Fitting a nanobody to a basic, helical site on a Parabacteroides protein

A surface rich in arginine and lysine poses a mixed chemical problem: these side chains end in positive charges, yet their long stems are nonpolar, and here they share the site with tryptophan, histidine and cysteine. A binder must make up for the water it strips from the charges while fitting the shapes between them. The target is the Lin1244/Lin1753-like N-terminal domain-containing protein from Parabacteroides, and the binder is a nanobody. All structures and binding outcomes here are computer predictions, not measurements.

Target sequence, possibly a single domain of the protein: MSYKENYQRMIRRNKATGYAIYDCLLKAYRKHAESMDVSGITDRDISRISEMLLVSERWIRHILCKYHLFFVITDQYYPEEEWKDEETEV

Starting nanobody: QVKLEESGGGLVQAGGSLRLSCAASGSTDSIDLMGWFRQAPGKEREFVADIILDTGSTYYADSVKGRFTIYRDNYKNTVYLQMNSLKPEDTAVYYCNALDDDTRAEYWGQGTQVTVSS

Predicted starting complex, target first:
């Protein structure tokens, strides 16, 4: 299944909350990538997003792991691709 | 209507092993996330492990990494927690949990006692 199809499946299932979680996850990843310390999305990032969006960490990890939008290396999460602006422009 | 039935708890010596089972029954079509929590007397319930039934992806609390393994049998809607190298600090009531992917409703089992003696 393509990344686009996986993203659409995530959005269909999780609606606006899924979009918000995914957007926050990509922003966290970009912040790390902009530093000289290239790390993935960490458990600390997940906790911060959970507090900000008032959603459970379990929901965030479910999005991270179910839809093949991210992969895991050493307990950190990396996006397979960066789906954004061209398909979500309204 | 989802019912969770835990089994496999008991008394075991430190360094020993136990396997917990949780069978889900009822309207389970939307159940995709299952896991284990535990609560020792006088303490707050704490997360132990999660598994996504669809993908098999797992997540563990730091205190159990490398000792505990969660896995599934999707044909029976059953998850297992293999607990190795048990310590007295693992003594608790272990609760199975399931999350409905569509409604976000949580379901809890009645719990199974695990006692680890020195």
């Amino acid at each position: 299944m393509s990344y686009k199809e996986n993203y659409q499946r995530m959005i269909r299932r999780n609606k606006a909350t899924g979009y918000a979680i995914y957007d926050c996850l990509l922003k966290a990843y970009r912040k790390h990538a902009e530093s000289m310390d290239v790390s993935g999305i960490t458990d600390r990032d997940i906790s911060r997003i959970s507090e900000m969006l008032l959603v459970s960490e379990r929901w965030i990890r479910h999005i991270l792991c179910k839809y093949h939008l991210f992969f895991v290396i050493t307990d950190q999460y990396y996006p397979e691709e960066e789906w954004k602006d061209e398909e979500t422009e309204v | 209507q989802v019912k969770l039935e835990e089994s496999g708890g008991g008394l075991v010596q430190a360094g020993g092993s136990l396997r917990l089972s949780c069978a889900a029954s009822g309207s389970t079509d939307s159940i995709d996330l299952m896991g284990w929590f535990r609560q020792a007397p006088g303490k707050e319930r704490e997360f132990v492990a999660d598994i996504i039934l669809d993908t098999g992806s797992t997540y563990y609390a730091d205190s159990v990494k490398g000792r505990f393994t969660i896995y599934r049998d999707n044909y029976k809607n059953t998850v297992y927690l293999q607990m190795n190298s048990l310590k007295p600090e693992d003594t608790a009531v272990y609760y199975c949990n399931a999350l409905d992917d569509d409604t976000r409703a949580e379901y809890w089992g009645q719990g199974t006692q695990v006692t680890v003696s020195s």

Numbering is sequential along each chain and follows no antibody scheme. In the starting model, target Arg58 forms salt bridges with binder Asp50 and Glu106, hydrogen-bonds to binder Asn97, and rests against binder Leu33 and Phe37. Target Lys66 pairs with binder Asp32 and Asp54, and target Arg13 with binder Asp101 and Asp102. Every swap is in the binder and is made on the best design so far.

The first variant combines D54S in CDR2 with R104K in CDR3, and computed binding goes up. Binder Ser54 hydrogen-bonds to target Lys66 where the aspartate had a salt bridge. Binder Lys104, like the arginine it replaces, hydrogen-bonds to target Asn14 and lies against target Trp59. Elsewhere, binder Asp50 gains a salt bridge to target Arg61. Neither swap can be credited alone, and both are carried forward.

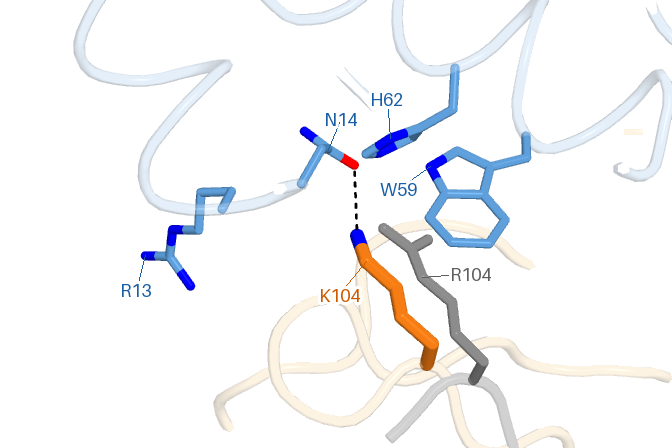
R104K beside target Arg13, Asn14, Trp59 and His62, with the old side chain in gray, the new one in orange and target residues in blue. The close-ups each come from a single predicted structure, whose polar contacts are dashed; the text counts only contacts that most of the models share.

M34V in CDR1 with L99I in CDR3 gives a predicted gain. Binder position 34 only grazes target Arg58, before and after. Binder Leu99 had no stable contact, whereas Ile99 meets target Trp59, as binder Leu33 now does too. Binder Asp101 gains salt bridges to target Arg13 and Lys66, while some contacts lapse, including the bridge from binder Asp50 to target Arg61. Better nonpolar cover of the tryptophan ring may explain the gain, though the swaps are not tested apart. Both are kept.

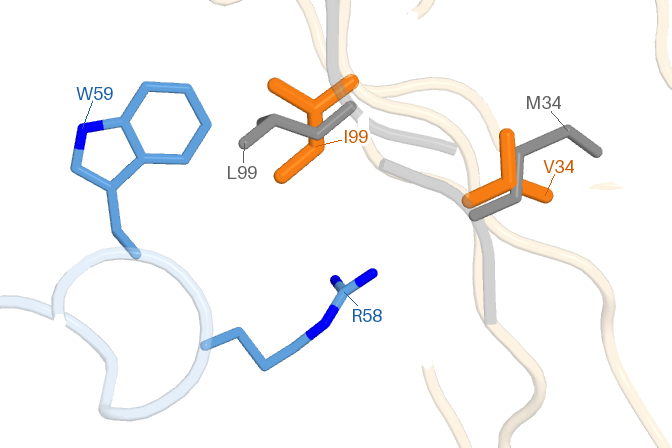
L99I and M34V with target Arg58 and Trp59.

Pairing L33W with N97P sends computed binding far down. Binder Leu33 had nestled among target Arg58, Trp59 and His62, and binder Asn97 had hydrogen-bonded to that arginine. The variant cannot be placed reliably on the target. Tryptophan may be too large, and proline lacks the side-chain amide and constrains the backbone, so either could be responsible.

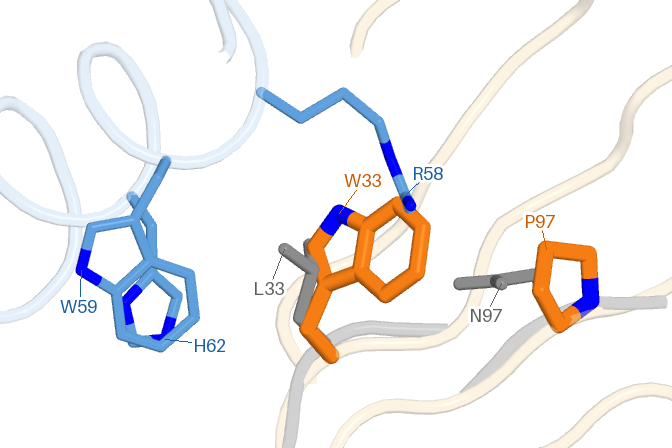
L33W and N97P laid onto the earlier design's pose, near target Arg58, Trp59 and His62.

S54W brings a predicted loss. In the best design so far, binder Ser54 just brushes target Lys66, and the tryptophan finds no lasting contact despite its size. Binder Leu33 and Ile99 also leave target Trp59, and binder Phe47 leaves target Arg58. The bulky ring seems to disturb the fit while adding nothing of its own, and serine stays.

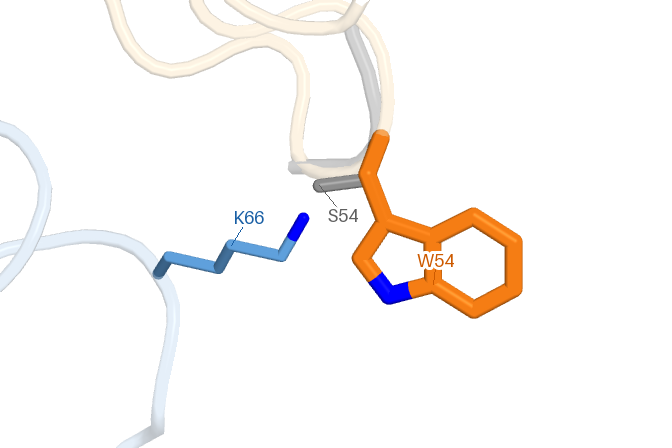
S54W beside target Lys66.

With N97F and I99Y together, the predicted loss is large. These CDR3 positions had supplied a hydrogen bond to target Arg58 and nonpolar contact with target Trp59. No dependable pose emerges, so crowding by the aromatic rings is only a plausible guess. The pair is dropped.

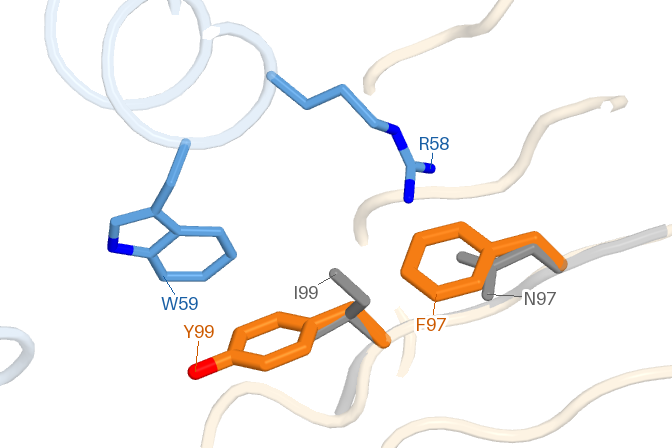
I99Y and N97F superimposed on the earlier design's pose, with target Arg58 and Trp59.

With S57G in CDR2, computed binding goes down. Binder Ser57 lightly touched target Cys65, and glycine makes no steady contact. So small a contact change hardly explains the result, although glycine may loosen the loop. Serine is retained.

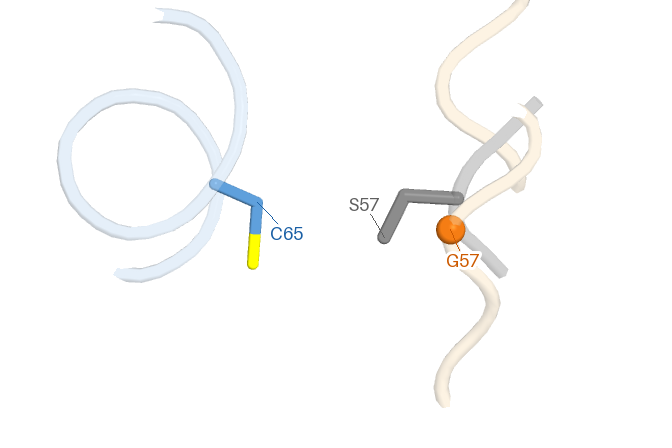
S57G next to target Cys65.

The CDR2 swap I52R produces a large predicted loss. Binder Ile52 sat against target His62, and with arginine there the complex has no trustworthy pose. A long, positive side chain probably suits this spot poorly, since target Arg61 and Lys66 are close by and carry the same charge.

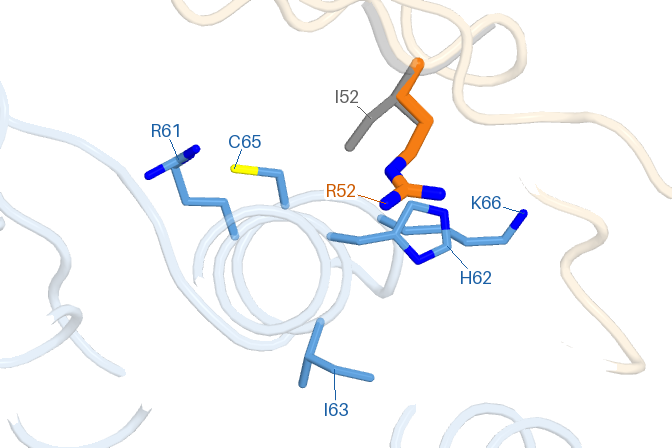
I52R laid onto the earlier design's pose, among target Arg61, His62, Ile63, Cys65 and Lys66.

When N97E is combined with E106D, computed binding falls sharply. Binder Glu97 forms a salt bridge with target Arg58 in place of the asparagine's hydrogen bond, while the shorter binder Asp106 loses the faint contact that glutamate has with this arginine in the best design so far. Burying another acid may cost more than the bridge returns, or the shortening at 106 may matter. Either way, a new salt bridge does not guarantee a predicted gain.

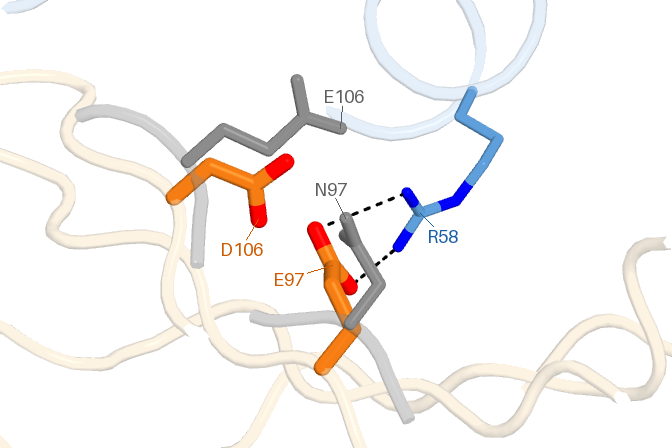
N97E and E106D around target Arg58.

I52L leads to a predicted loss. The leucine lies against target Cys65 and Lys66, where the isoleucine lay against target His62. Binder Asp32 and Leu33 also lose their hold on that histidine, and new contacts, including a hydrogen bond to it from binder Asp101, apparently do not compensate. As the two side chains are isomers, the position of the branch seems to matter, and isoleucine stays.

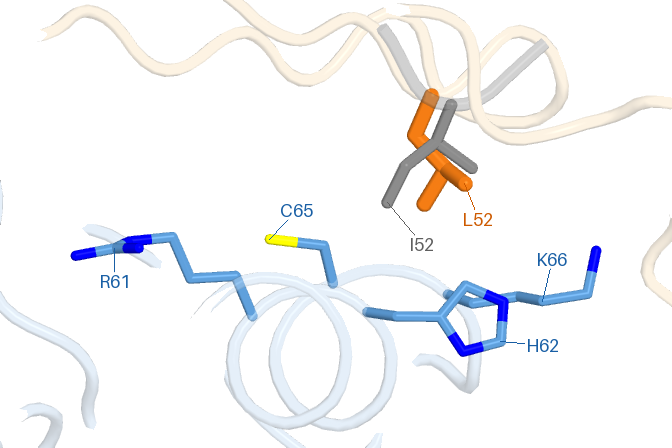
I52L with target Arg61, His62, Cys65 and Lys66.

After L33D in CDR1, computed binding drops steeply. Binder Asp33 makes a salt bridge to target Arg58 but gives up the leucine's packing across target Arg58, Trp59 and His62. Hydrogen bonds from binder Asp32 to target His62 and from binder Tyr59 to target Asp43 go too. This single swap suggests that nonpolar surface is worth more at position 33 than a complementary charge.

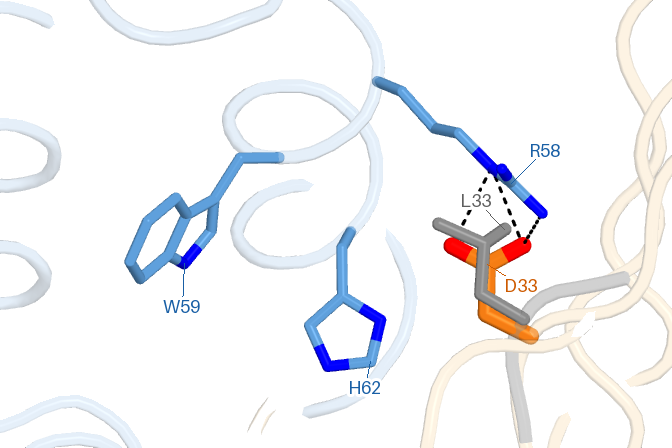
L33D facing target Arg58, Trp59 and His62.

A variant carrying S54W and N97Y shows a large predicted loss. The original residues gave a light touch on target Lys66 and a hydrogen bond to target Arg58, and the new ones cannot be located with confidence. S54W alone was less damaging, which suggests that tyrosine at 97 adds to the harm, perhaps by crowding the arginine.

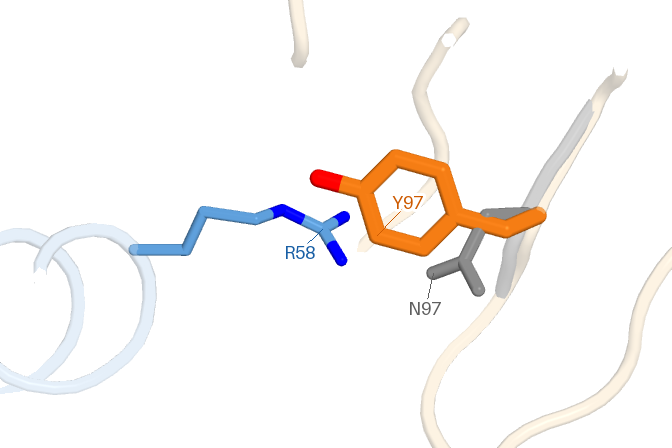
N97Y placed on the earlier design's pose, beside target Arg58.

D50N in CDR2 takes computed binding far down. Binder Asp50 both pressed against target Arg58 and formed a salt bridge with it, whereas asparagine scarcely reaches it. Binder Ile99 also slips off target Trp59. Because asparagine is nearly the same size but neutral, the negative charge is probably what matters here.

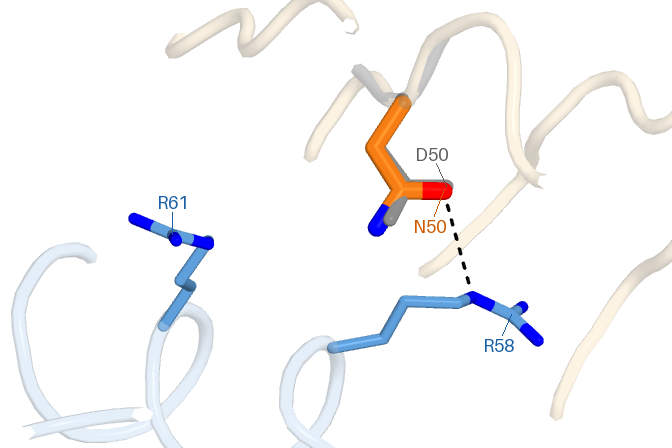
D50N with target Arg58 and Arg61.

Joining I52Y to N97W results in a large predicted loss. Aromatic rings replace the isoleucine that met target His62 and the asparagine that bonded to target Arg58, and the model settles on no reliable arrangement. Both spots may be short of room, but their effects cannot be separated.

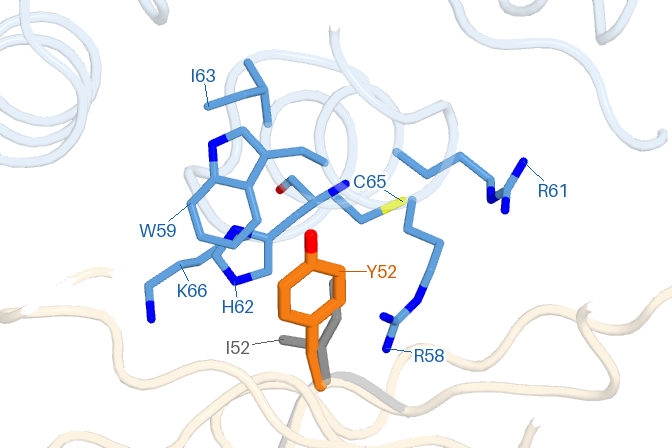
I52Y laid onto the earlier design's pose, with target residues including Arg58, His62, Cys65 and Lys66.

With T55V in CDR2, computed binding goes up. Binder Val55 rests on target Lys66 as the threonine did, and nearby binder Ser57 now sits against target Cys65. Valine keeps the branched shape but has a methyl in place of the hydroxyl, which plausibly suits the nonpolar stem of the lysine. This variant becomes the best design so far.

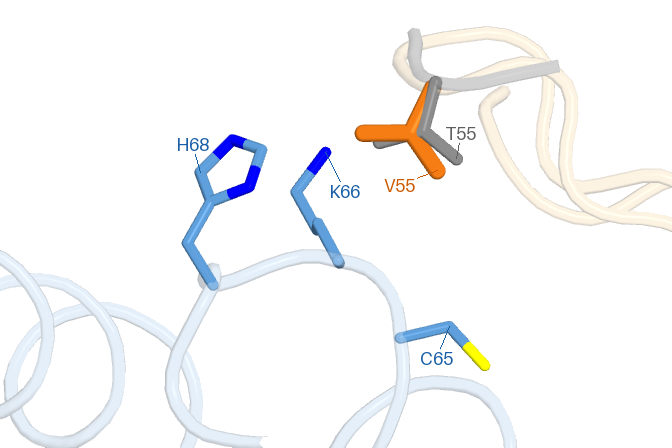
T55V near target Cys65, Lys66 and His68.

D50Q with Y59S gives a large predicted loss. The swaps remove the charge that paired with target Arg58 and the binder tyrosine that hydrogen-bonded to target Asp43 while lying against it and target Arg61. The resulting pose is too uncertain to read. The outcome agrees with D50N, though losing the ring may also contribute.

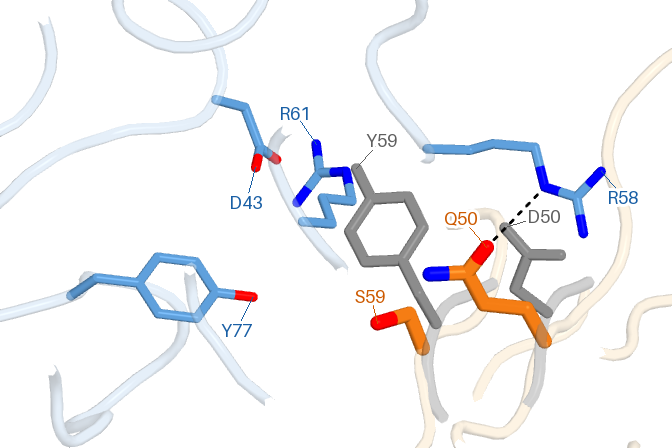
D50Q and Y59S overlaid on the earlier design's pose, with target Asp43, Arg58, Arg61 and Tyr77.

When D32E and L33E are made side by side in CDR1, computed binding goes far down. Binder Asp32 had a hydrogen bond to target His62 and a salt bridge to target Lys66, and binder Leu33 lay across target Arg58, Trp59 and His62. The model offers no convincing placement for this variant, so the glutamates' contacts are unknown. As with L33D, an acid seems a poor substitute for the nonpolar leucine, although the longer side chain at 32 may share the blame. Neither swap is kept.

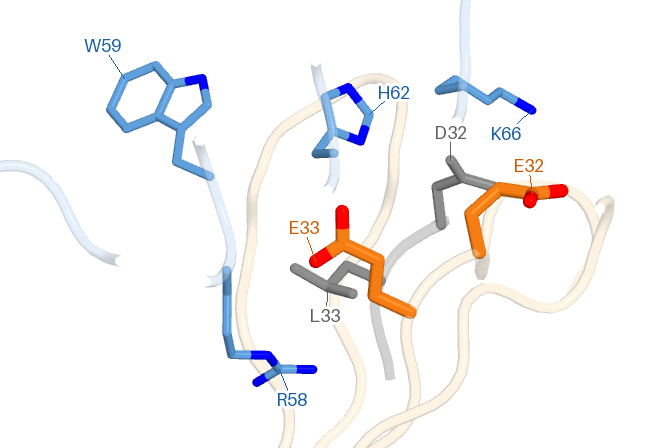
L33E and D32E laid onto the earlier design's pose, with target Arg58, Trp59, His62 and Lys66.

On its own, D50S drives computed binding sharply down. Serine keeps only a marginal contact with target Arg58 in place of the salt bridge, and binder Leu33 and Ile99 come away from target Trp59. As with asparagine, a neutral polar group seems unable to stand in for the carboxylate, so aspartate stays.

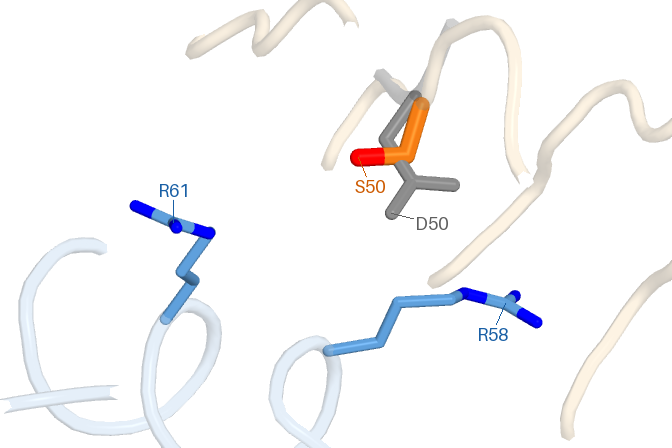
D50S beside target Arg58 and Arg61.

Y59W in CDR2 yields a predicted loss. The binder's new tryptophan lies on target Arg61 and Cys65 and hydrogen-bonds to target Tyr77, but the tyrosine's bond to target Asp43 is gone. Binder Leu33 and Ile99 lose the target's own Trp59, and binder Phe47 loses target Arg58. The larger ring may win its local contacts by shifting the rest of the interface, and it is not kept.

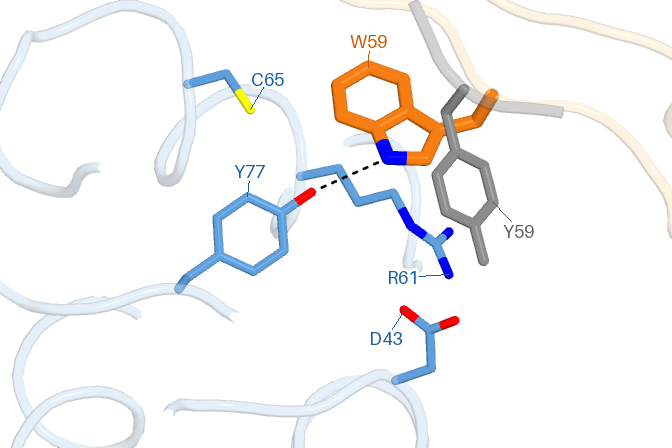
Binder swap Y59W among target Asp43, Arg61, Cys65 and Tyr77.

The best design overall carries M34V, D54S, T55V, L99I and R104K. It shows a large predicted gain over the start, and its interface is modelled with confidence.

Final nanobody: QVKLEESGGGLVQAGGSLRLSCAASGSTDSIDLVGWFRQAPGKEREFVADIILSVGSTYYADSVKGRFTIYRDNYKNTVYLQMNSLKPEDTAVYYCNAIDDDTKAEYWGQGTQVTVSS

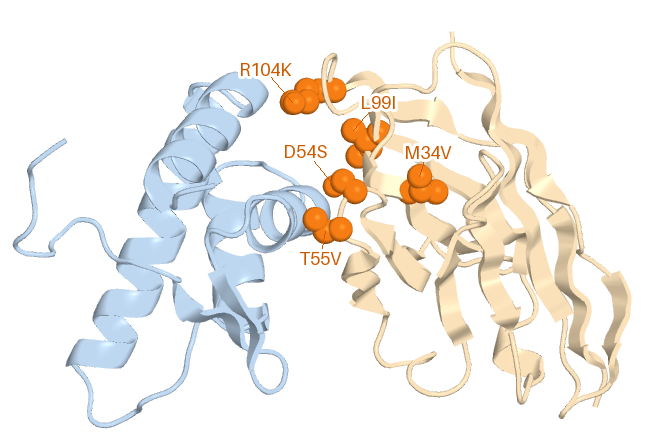
The whole final complex, with the target in pale blue, the binder in pale orange and the side chains that differ from the start as orange spheres.

The predictions favor a binder that surrounds target Arg58 with a particular mix of side chains: a negative Asp50, a neutral, hydrogen-bonding Asn97, nonpolar Leu33, Phe37 and Phe47, and a further salt bridge from Glu106. The evidence is firmest for binder Asp50 and Leu33, where single swaps bring large predicted losses. Every variant that replaces binder Asn97 also fares far worse, but always with a second swap present.

Around that center, the models favor medium-sized aliphatic side chains, with binder Leu33 and Ile99 on target Trp59, binder Ile52 on target His62, and binder Val55 on target Lys66. They prefer tyrosine at binder position 59, where it reaches target Asp43, and they prefer serine to tryptophan at 54 and to glycine at 57. Binder Asp32, Asp101 and Asp102 supply the charges that meet target Lys66 and Arg13, although none is tested alone.

The changes to avoid, by these predictions, are neutralizing binder position 50, trading the packing at 33 for an acid, putting a positive charge at 52, and adding bulky rings at the interface. The predicted gains on this target come from modest swaps that keep the salt bridge from binder Asp50 to target Arg58 and refine the fit around it.